# Tuning a minibinder against an M48 family peptidase

The target is an M48 family peptidase from Pseudomonadaceae.

Target sequence: MGVRRFNIHEQISKADEEYLSRLAAEVSGCHFRAPNLIAVRWGIPSASEADEPKLQPGQLTKAQLEDLELAVTLFVKQNYQEARAALEPFVEMNHEEASKLYIKVLQKLRVPDWDKIARRINRVSTDTLFVPAGSTEVIDGQKIFLIHQGLSKSLGHDAPRCVIKYVIHHEMLHEHLGTCAENPHPPLFRRLDRSFPERARSVQWLQKYSFSTIDGGRP

Starting binder: MSVEARQNREANPLLMGLIREINALLDSPDAPENDQQIEDRYERAMARMRRVFAPLRRAAGLPPQ

Backbone model:
Amino acid sequence: MGVRRFNIHEQISKADEEYLSRLAAEVSGCHFRAPNLIAVRWGIPSASEADEPKLQPGQLTKAQLEDLELAVTLFVKQNYQEARAALEPFVEMNHEEASKLYIKVLQKLRVPDWDKIARRINRVSTDTLFVPAGSTEVIDGQKIFLIHQGLSKSLGHDAPRCVIKYVIHHEMLHEHLGTCAENPHPPLFRRLDRSFPERARSVQWLQKYSFSTIDGGRP
Amino acid sequence: MSVEARQNREANPLLMGLIREINALLDSPDAPENDQQIEDRYERAMARMRRVFAPLRRAAGLPPQ
Repeated sequence: MGVRRFNIHEQISKADEEYLSRLAAEVSGCHFRAPNLIAVRWGIPSASEADEPKLQPGQLTKAQLEDLELAVTLFVKQNYQEARAALEPFVEMNHEEASKLYIKVLQKLRVPDWDKIARRINRVSTDTLFVPAGSTEVIDGQKIFLIHQGLSKSLGHDAPRCVIKYVIHHEMLHEHLGTCAENPHPPLFRRLDRSFPERARSVQWLQKYSFSTIDGGRP
Repeated sequence: MSVEARQNREANPLLMGLIREINALLDSPDAPENDQQIEDRYERAMARMRRVFAPLRRAAGLPPQ
């Protein structure tokens, strides 16, 4: 796990590039019975065409991400009193995973009535912060499918092949059906999406790592 | 798109994954020495974030984080 793994994974490897191309060909052949003519690349999908990306529902701002990273650091270093204070804003905004960590901090500190506080927190419905796993973008008149590099082995969590194929399948469905922004997932789209053989496993993995799905950002 | 906006989009899923892993370790009754595993996962996640962001910062002429 140590130093060698951190040094090896600075950028998308050629193996990851070739792997993505092979998986795209498999999806196109198996599910669309046609060769894929649209380039598929690792990258950072965008939900916006603006020069500066718009904040997605449930995404933390840069300042909030820094605050949450600090809170996690404080917890890891066992500074539980400071971690408690740092996590409180995220509990107030119903951040699911930060709230779970907050409850554990209360337990570590032996806060009176921590179980009553936990029950109150757990009753609140929360939306987790999620980002797109894939997108279709037009760059200089050329359409491309971007697959989030967080799924890769080189720069990400090394997603199972079925997950990467599911994300590619989703983008190809948009292209095949010509869906529009006002109704991106009509009933036909949803029916074809549900026919993907390992959909349940793929959706579960994506949601585990905070990628949005057609079912939203939670299971 | 600004470097900060790109870092924000990339950092969200990585940080969420880390917190989920920590919570899973803390929920496990069979792992009484969770502190070392938590620290290892934390360091791994932070290293991955630095690797993801370094090329973007270098292309923008910013110093490494």

Every structure and binding outcome here is a prediction from computer-modelled interfaces, not a measurement.

## Across the binder's two helices

Is R44E, in binder helix 2, an upgrade over the starting design?

Result: No, it's a sideways move in predicted binding. The starting design cannot be placed reliably on the target, and the mutant's Glu44 finds no consistent partner there. Arg44 stays.

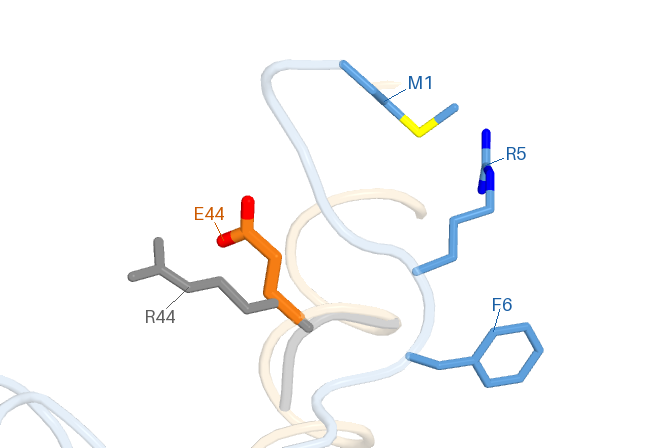
R44E with target Met1, Arg5 and Phe6; in the close-ups, the old side chain is gray, the new one orange and the target's residues blue. Dashes in these pictures mark polar contacts in a single prediction; the description keeps to bonds found in a majority of the models.

Is binding preserved, improved or reduced by L14F in helix 1 together with Y42F in helix 2?

Result: Reduced, in the prediction. One mutation adds an aromatic ring and the other removes a hydroxyl. With no dependable pose before or after, neither can be singled out, and both are dropped.

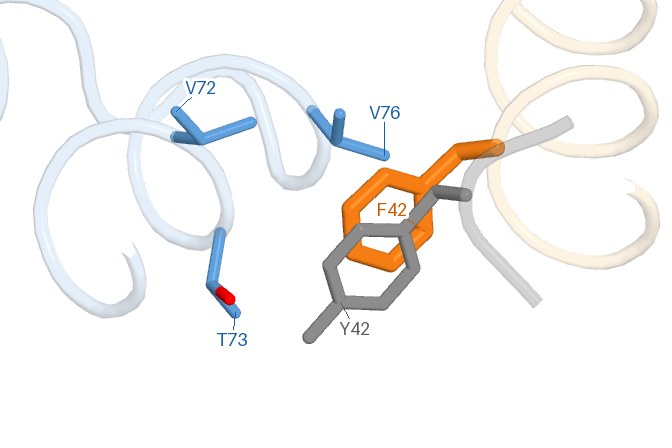
Y42F with target Val72, Thr73 and Val76.

Is L18F, in helix 1, a favourable change?

Result: No, it is predicted to be unfavourable. Phenylalanine is bulkier and stiffer than leucine, but the binder's placement remains uncertain, so no contact explains the decline. Leu18 stays.

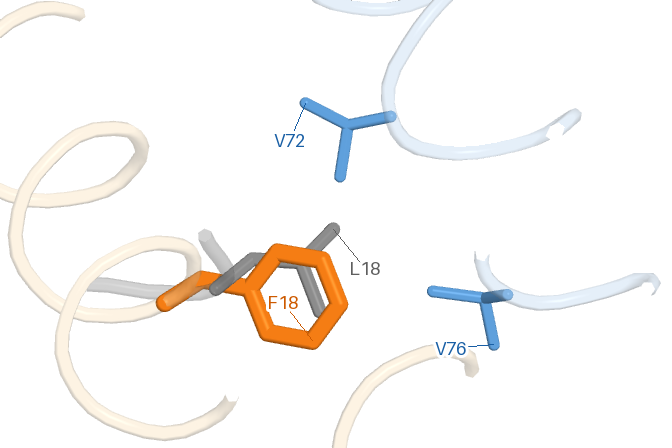
L18F with target Val72 and Val76.

Compared with the starting design, does the helix 1 mutant R9E have improved binding?

Result: Yes, predicted binding improves. The binder now settles into a definable pose, although Glu9 itself makes no lasting contact with the target. The charge reversal may act indirectly, through the helix or the binder's overall electrostatics. This mutant becomes the current lead.

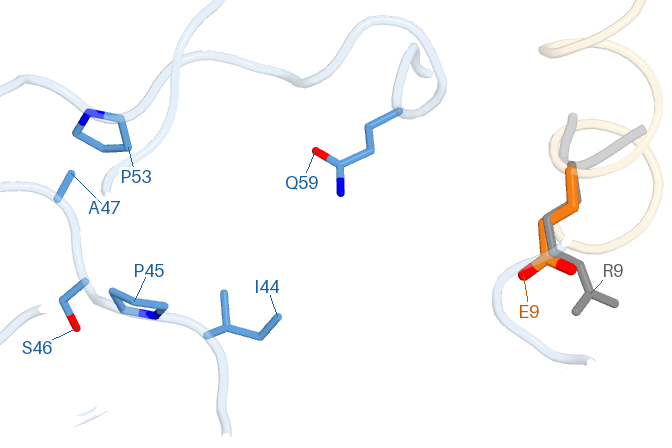
R9E with target Ile44, Pro45, Ser46, Ala47, Pro53 and Gln59.

Is E43Q, in helix 2, an upgrade over the current lead?

Result: Yes, it's a predicted upgrade. Glutamine keeps roughly the shape of glutamate without the negative charge. Neither engages the target consistently, so the contacts leave the gain unexplained. E43Q joins R9E in the current lead.

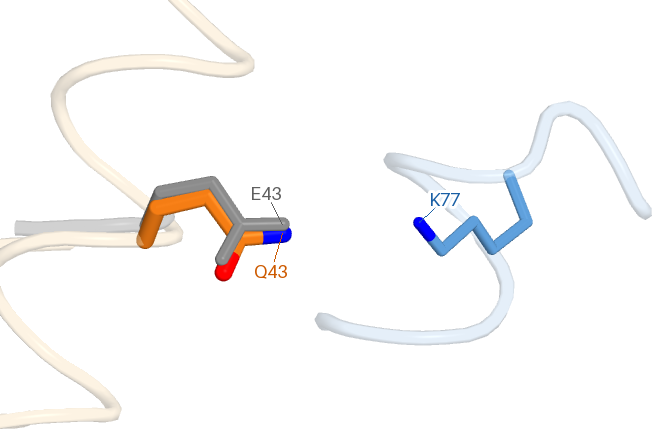
E43Q with target Lys77.

Does R41D, also in helix 2, preserve, improve or reduce binding?

Result: It sharply reduces predicted binding. Binder Arg41 has no regular partner on the target, yet with aspartate the pose becomes unreliable. Aspartate is a poor helix former and reverses the charge, so the damage may lie within the binder. Arg41 stays.

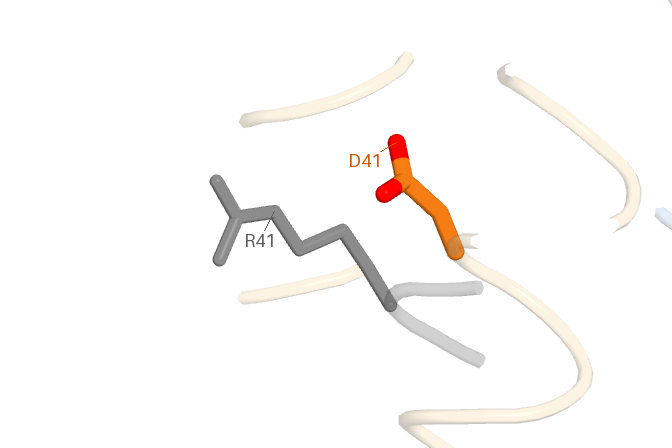
R41D laid onto the earlier design's pose, with no target residue close enough to draw.

## Helix 1 beside target Phe75 and Lys104

Would L26D be a favourable change for binding?

Result: No, the prediction is strongly unfavourable. Binder Leu26 rests against target Phe75 and Lys104, and with Asp26 there is no longer a trustworthy pose. A nearby lysine might seem to invite an acid, but lysine also has a long hydrocarbon stem. That stem and the phenylalanine ring probably need a nonpolar partner, so Leu26 is kept.

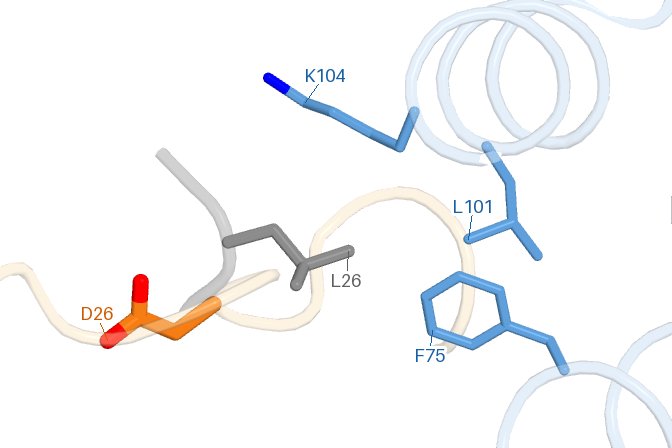
L26D laid onto the earlier design's pose, with target Phe75, Leu101 and Lys104.

## Helix 2 and the surface around target Val76

Does the D35A mutant bind better than the current lead?

Result: No, predicted binding declines steeply. Binder Asp35 only grazes target Gln78, and Ala35 has no persistent contact. So faint a touch hardly accounts for the drop. Aspartate often stabilizes the start of a helix, which may be its role here. The current lead is unchanged.

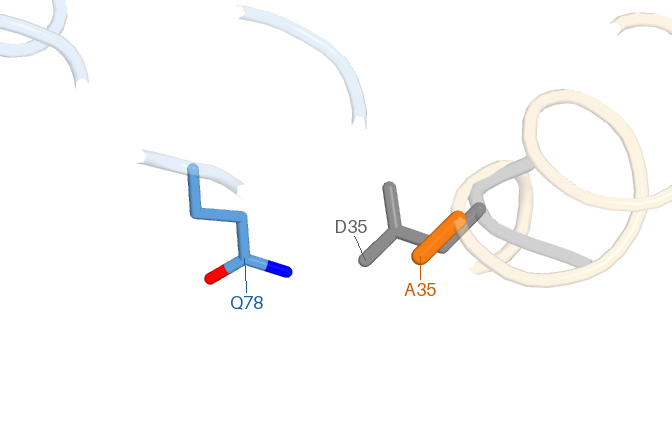
D35A with target Gln78.

Is E39F an upgrade over the current lead?

Result: No, it's a predicted downgrade. Binder Glu39 brushes target Val76 and Lys77, whereas Phe39 sits against Val76. A ring suits valine chemically, but that contact does not deliver a gain in this mutant, perhaps because an acid near Lys77 is lost. The mutant is set aside.

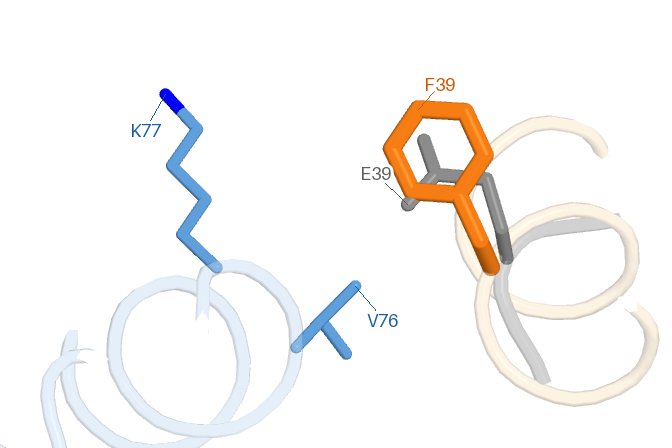
E39F with target Val76 and Lys77.

Is binding preserved, improved or reduced following Q37R?

Result: Preserved, as modelled. Neither Gln37 nor Arg37 of the binder keeps hold of the target, which fits a position that tolerates an added positive charge. The current lead retains Gln37.

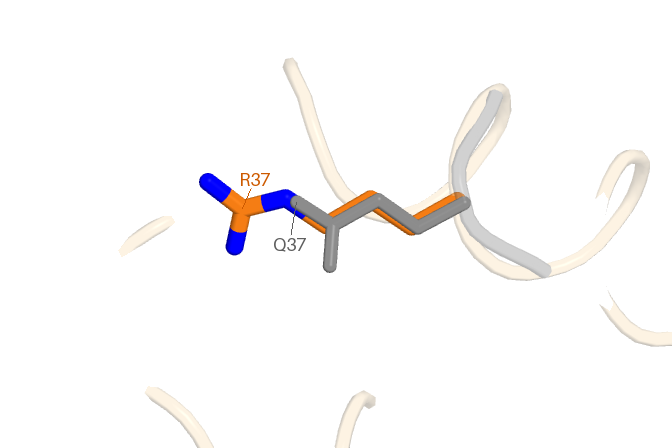
Q37R, with no target residue close enough to draw.

Is it favourable to combine R6M, in helix 1, with E39F?

Result: No, the pair is predicted to be unfavourable. Binder position 6 has no stable contact as arginine or methionine, and Phe39 again trades light touches on target Val76 and Lys77 for packing against Val76. The outcome resembles E39F alone, with no sign of rescue by R6M. The pair is not kept.

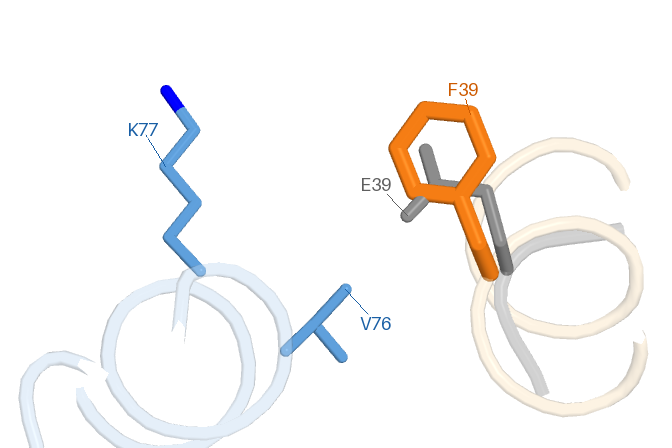
E39F in the R6M/E39F mutant, with target Val76 and Lys77.

Compared with the current lead, does E39Y improve binding?

Result: No, computed binding declines. Like phenylalanine, binder Tyr39 leans on target Val76 and gives up the glutamate's brush with Lys77. Its hydroxyl finds no hydrogen bond to the target, and the current lead stands.

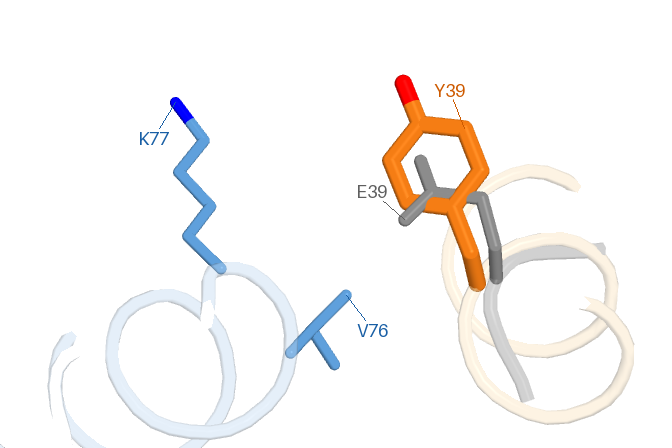
E39Y with target Val76 and Lys77.

Are D35A and E39F together an upgrade over the current lead?

Result: Yes, they are a large predicted upgrade, and the binder shifts its pose. Binder Phe39 now nestles against target Thr73 as well as Val76, while position 35 moves its light touch from target Gln78 to Val76. Binder Tyr42 switches its hydrogen bond from target Thr73 to Glu69, which it also lies against, and binder Leu15 gains contact with target Leu65. In exchange, binder Arg20 loses its salt bridge to target Glu97, and binder Glu4 loses its packing against target Lys62.

Each mutation alone is predicted to hurt the same lead, so the benefit belongs to the pair. Plausibly, replacing both acids lets helix 2 settle differently over the nonpolar Val76, giving the ring a better seat. This double mutant becomes the current lead.

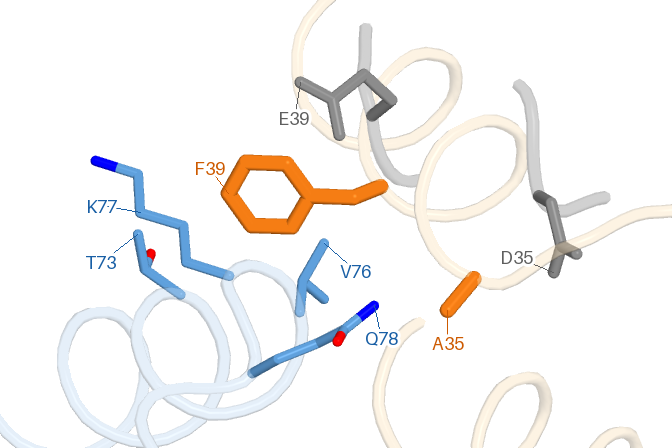
E39F and D35A with target Thr73, Val76, Lys77 and Gln78.

Do I38H and R41D together preserve, improve or reduce binding?

Result: They greatly reduce predicted binding. Neither Ile38 nor Arg41 of the binder has a sustained target contact, yet the mutant cannot be placed with any certainty. R41D did similar harm to an earlier lead and may suffice here, leaving the effect of I38H unknown. Both are dropped.

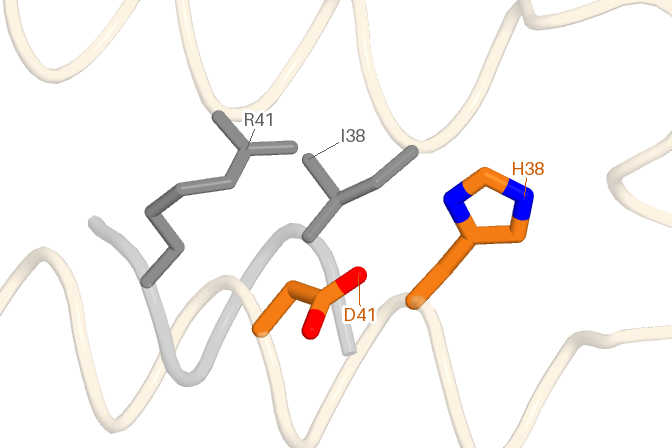
R41D and I38H laid onto the earlier design's pose, with no target residue close enough to draw.

## Helix 1 and the neighbouring loops

Is N12Q a favourable change for binding?

Result: No, it is predicted to be highly unfavourable. Binder Asn12 fits against target Gly58 and Leu65 and hydrogen-bonds to the backbone of Leu60. Gln12 keeps that bond and the Leu65 contact, but meets Gln59 instead of Gly58, and the pose moves.

Binder Arg20 regains its salt bridge to target Glu97, and binder Arg57 leaves the like-charged target Lys62. Both look helpful, so the contacts do not readily explain the loss. The extra methylene may push the helix out of register with the target loop. Asn12 stays.

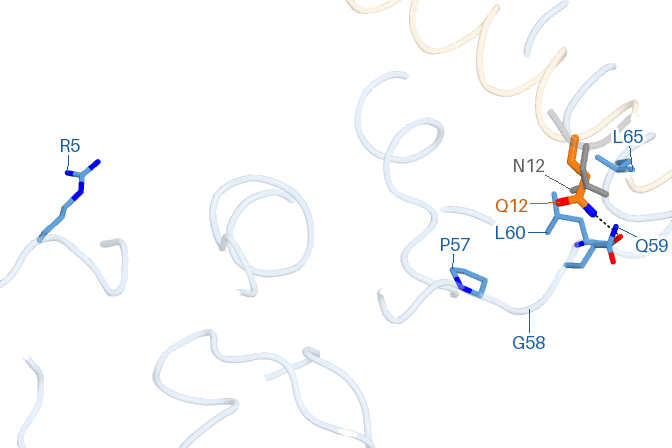
N12Q with target Arg5, Pro57, Gly58, Gln59, Leu60 and Leu65.

Does the P13R mutant bind better than the current lead?

Result: No, predicted binding falls a long way. Neither residue at binder position 13 holds a target contact, but the pose changes. Binder Glu4 loses its salt bridge to target Lys62, and binder Leu15 and Leu18 part from target Leu65 and Val72, respectively. Binder Arg20 pairs with target Glu97, and binder Tyr42 returns to hydrogen-bond with and rest on target Thr73. Proline's rigid backbone may be what aligns helix 1, and Pro13 is kept.

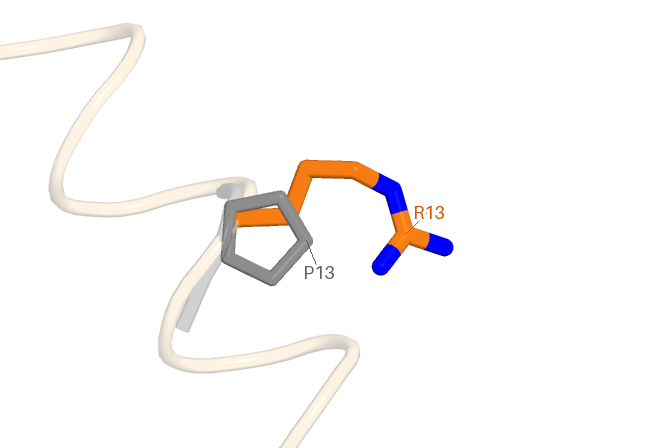
P13R, with no target residue close enough to draw.

Are M1Q and P29A, both in binder loops, an upgrade over the current lead?

Result: No, they are a large predicted downgrade. Neither position engages the target consistently before or after, yet the binder moves. Its Glu4 loses the salt bridge to target Lys62, and its Asn8 loses hydrogen bonds to the backbone of target Leu60 and Lys62. New contacts, binder Asn12 against target Leu60 and binder Tyr42 bonding to and lying on target Thr73, evidently do not compensate. The two mutations' effects cannot be separated, and neither is kept.

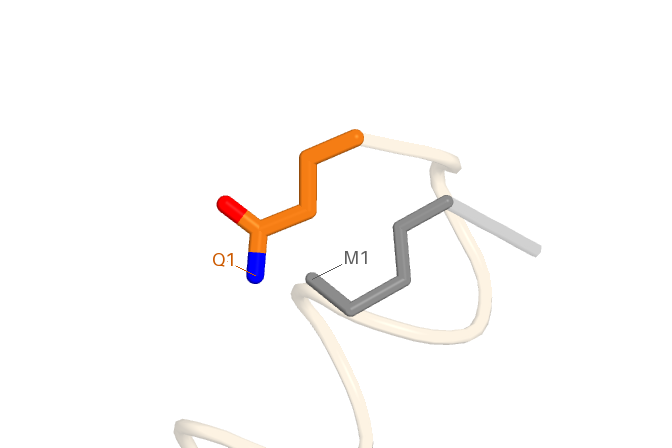
M1Q with the old binder laid onto the new pose and no target residue close enough to draw.

## The whole interface

The best design carries R9E, D35A, E39F and E43Q. It has a confidently modelled interface and is predicted to bind far better than the starting design.

Final binder: MSVEARQNEEANPLLMGLIREINALLDSPDAPENAQQIFDRYQRAMARMRRVFAPLRRAAGLPPQ

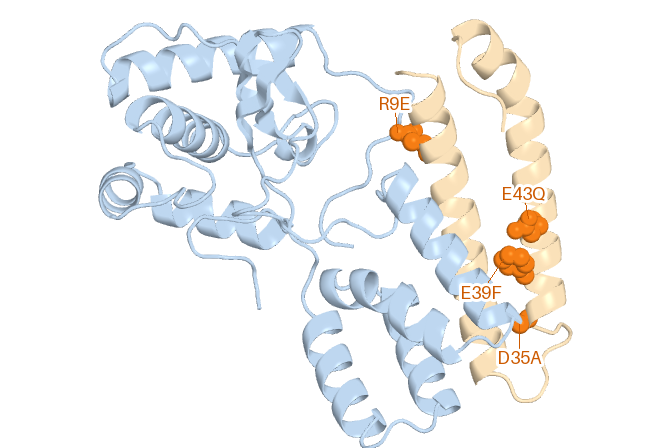
The final complex, with the target pale blue, the binder pale orange and the side chains that differ from the start as orange spheres.

The predictions favor a binder whose helix 1 lays a nonpolar stripe along the target. Binder Leu15, Leu18, Ile19, Ile22 and Leu26 together cover target Leu65, Leu68, Val72 and Phe75, with binder Met16 beside target His95 and Glu97. Aspartate at position 26 is strongly disfavored.

Polar side chains secure both ends of that stripe. At one end, binder Glu4 pairs with target Lys62, while Asn8 and Asn12 hydrogen-bond to the target backbone around Leu60; position 12 prefers the shorter amide. At the other, binder Asn23 bonds to target Glu97 and the backbone of Leu101, and binder Asp27 pairs with target Lys104.

On helix 2, the predictions favor binder Tyr42 bonding to target Glu69 and Phe39 against target Thr73 and Val76, provided Ala35 accompanies the ring. Away from direct contact, they favor binder Glu9 and Gln43, and argue against aspartate at 41, arginine at 13 or changing Met1 and Pro29 together. A salt bridge from binder Arg20 to target Glu97 is not worth chasing at the expense of the pose, since the mutants that regain it are predicted to bind far worse.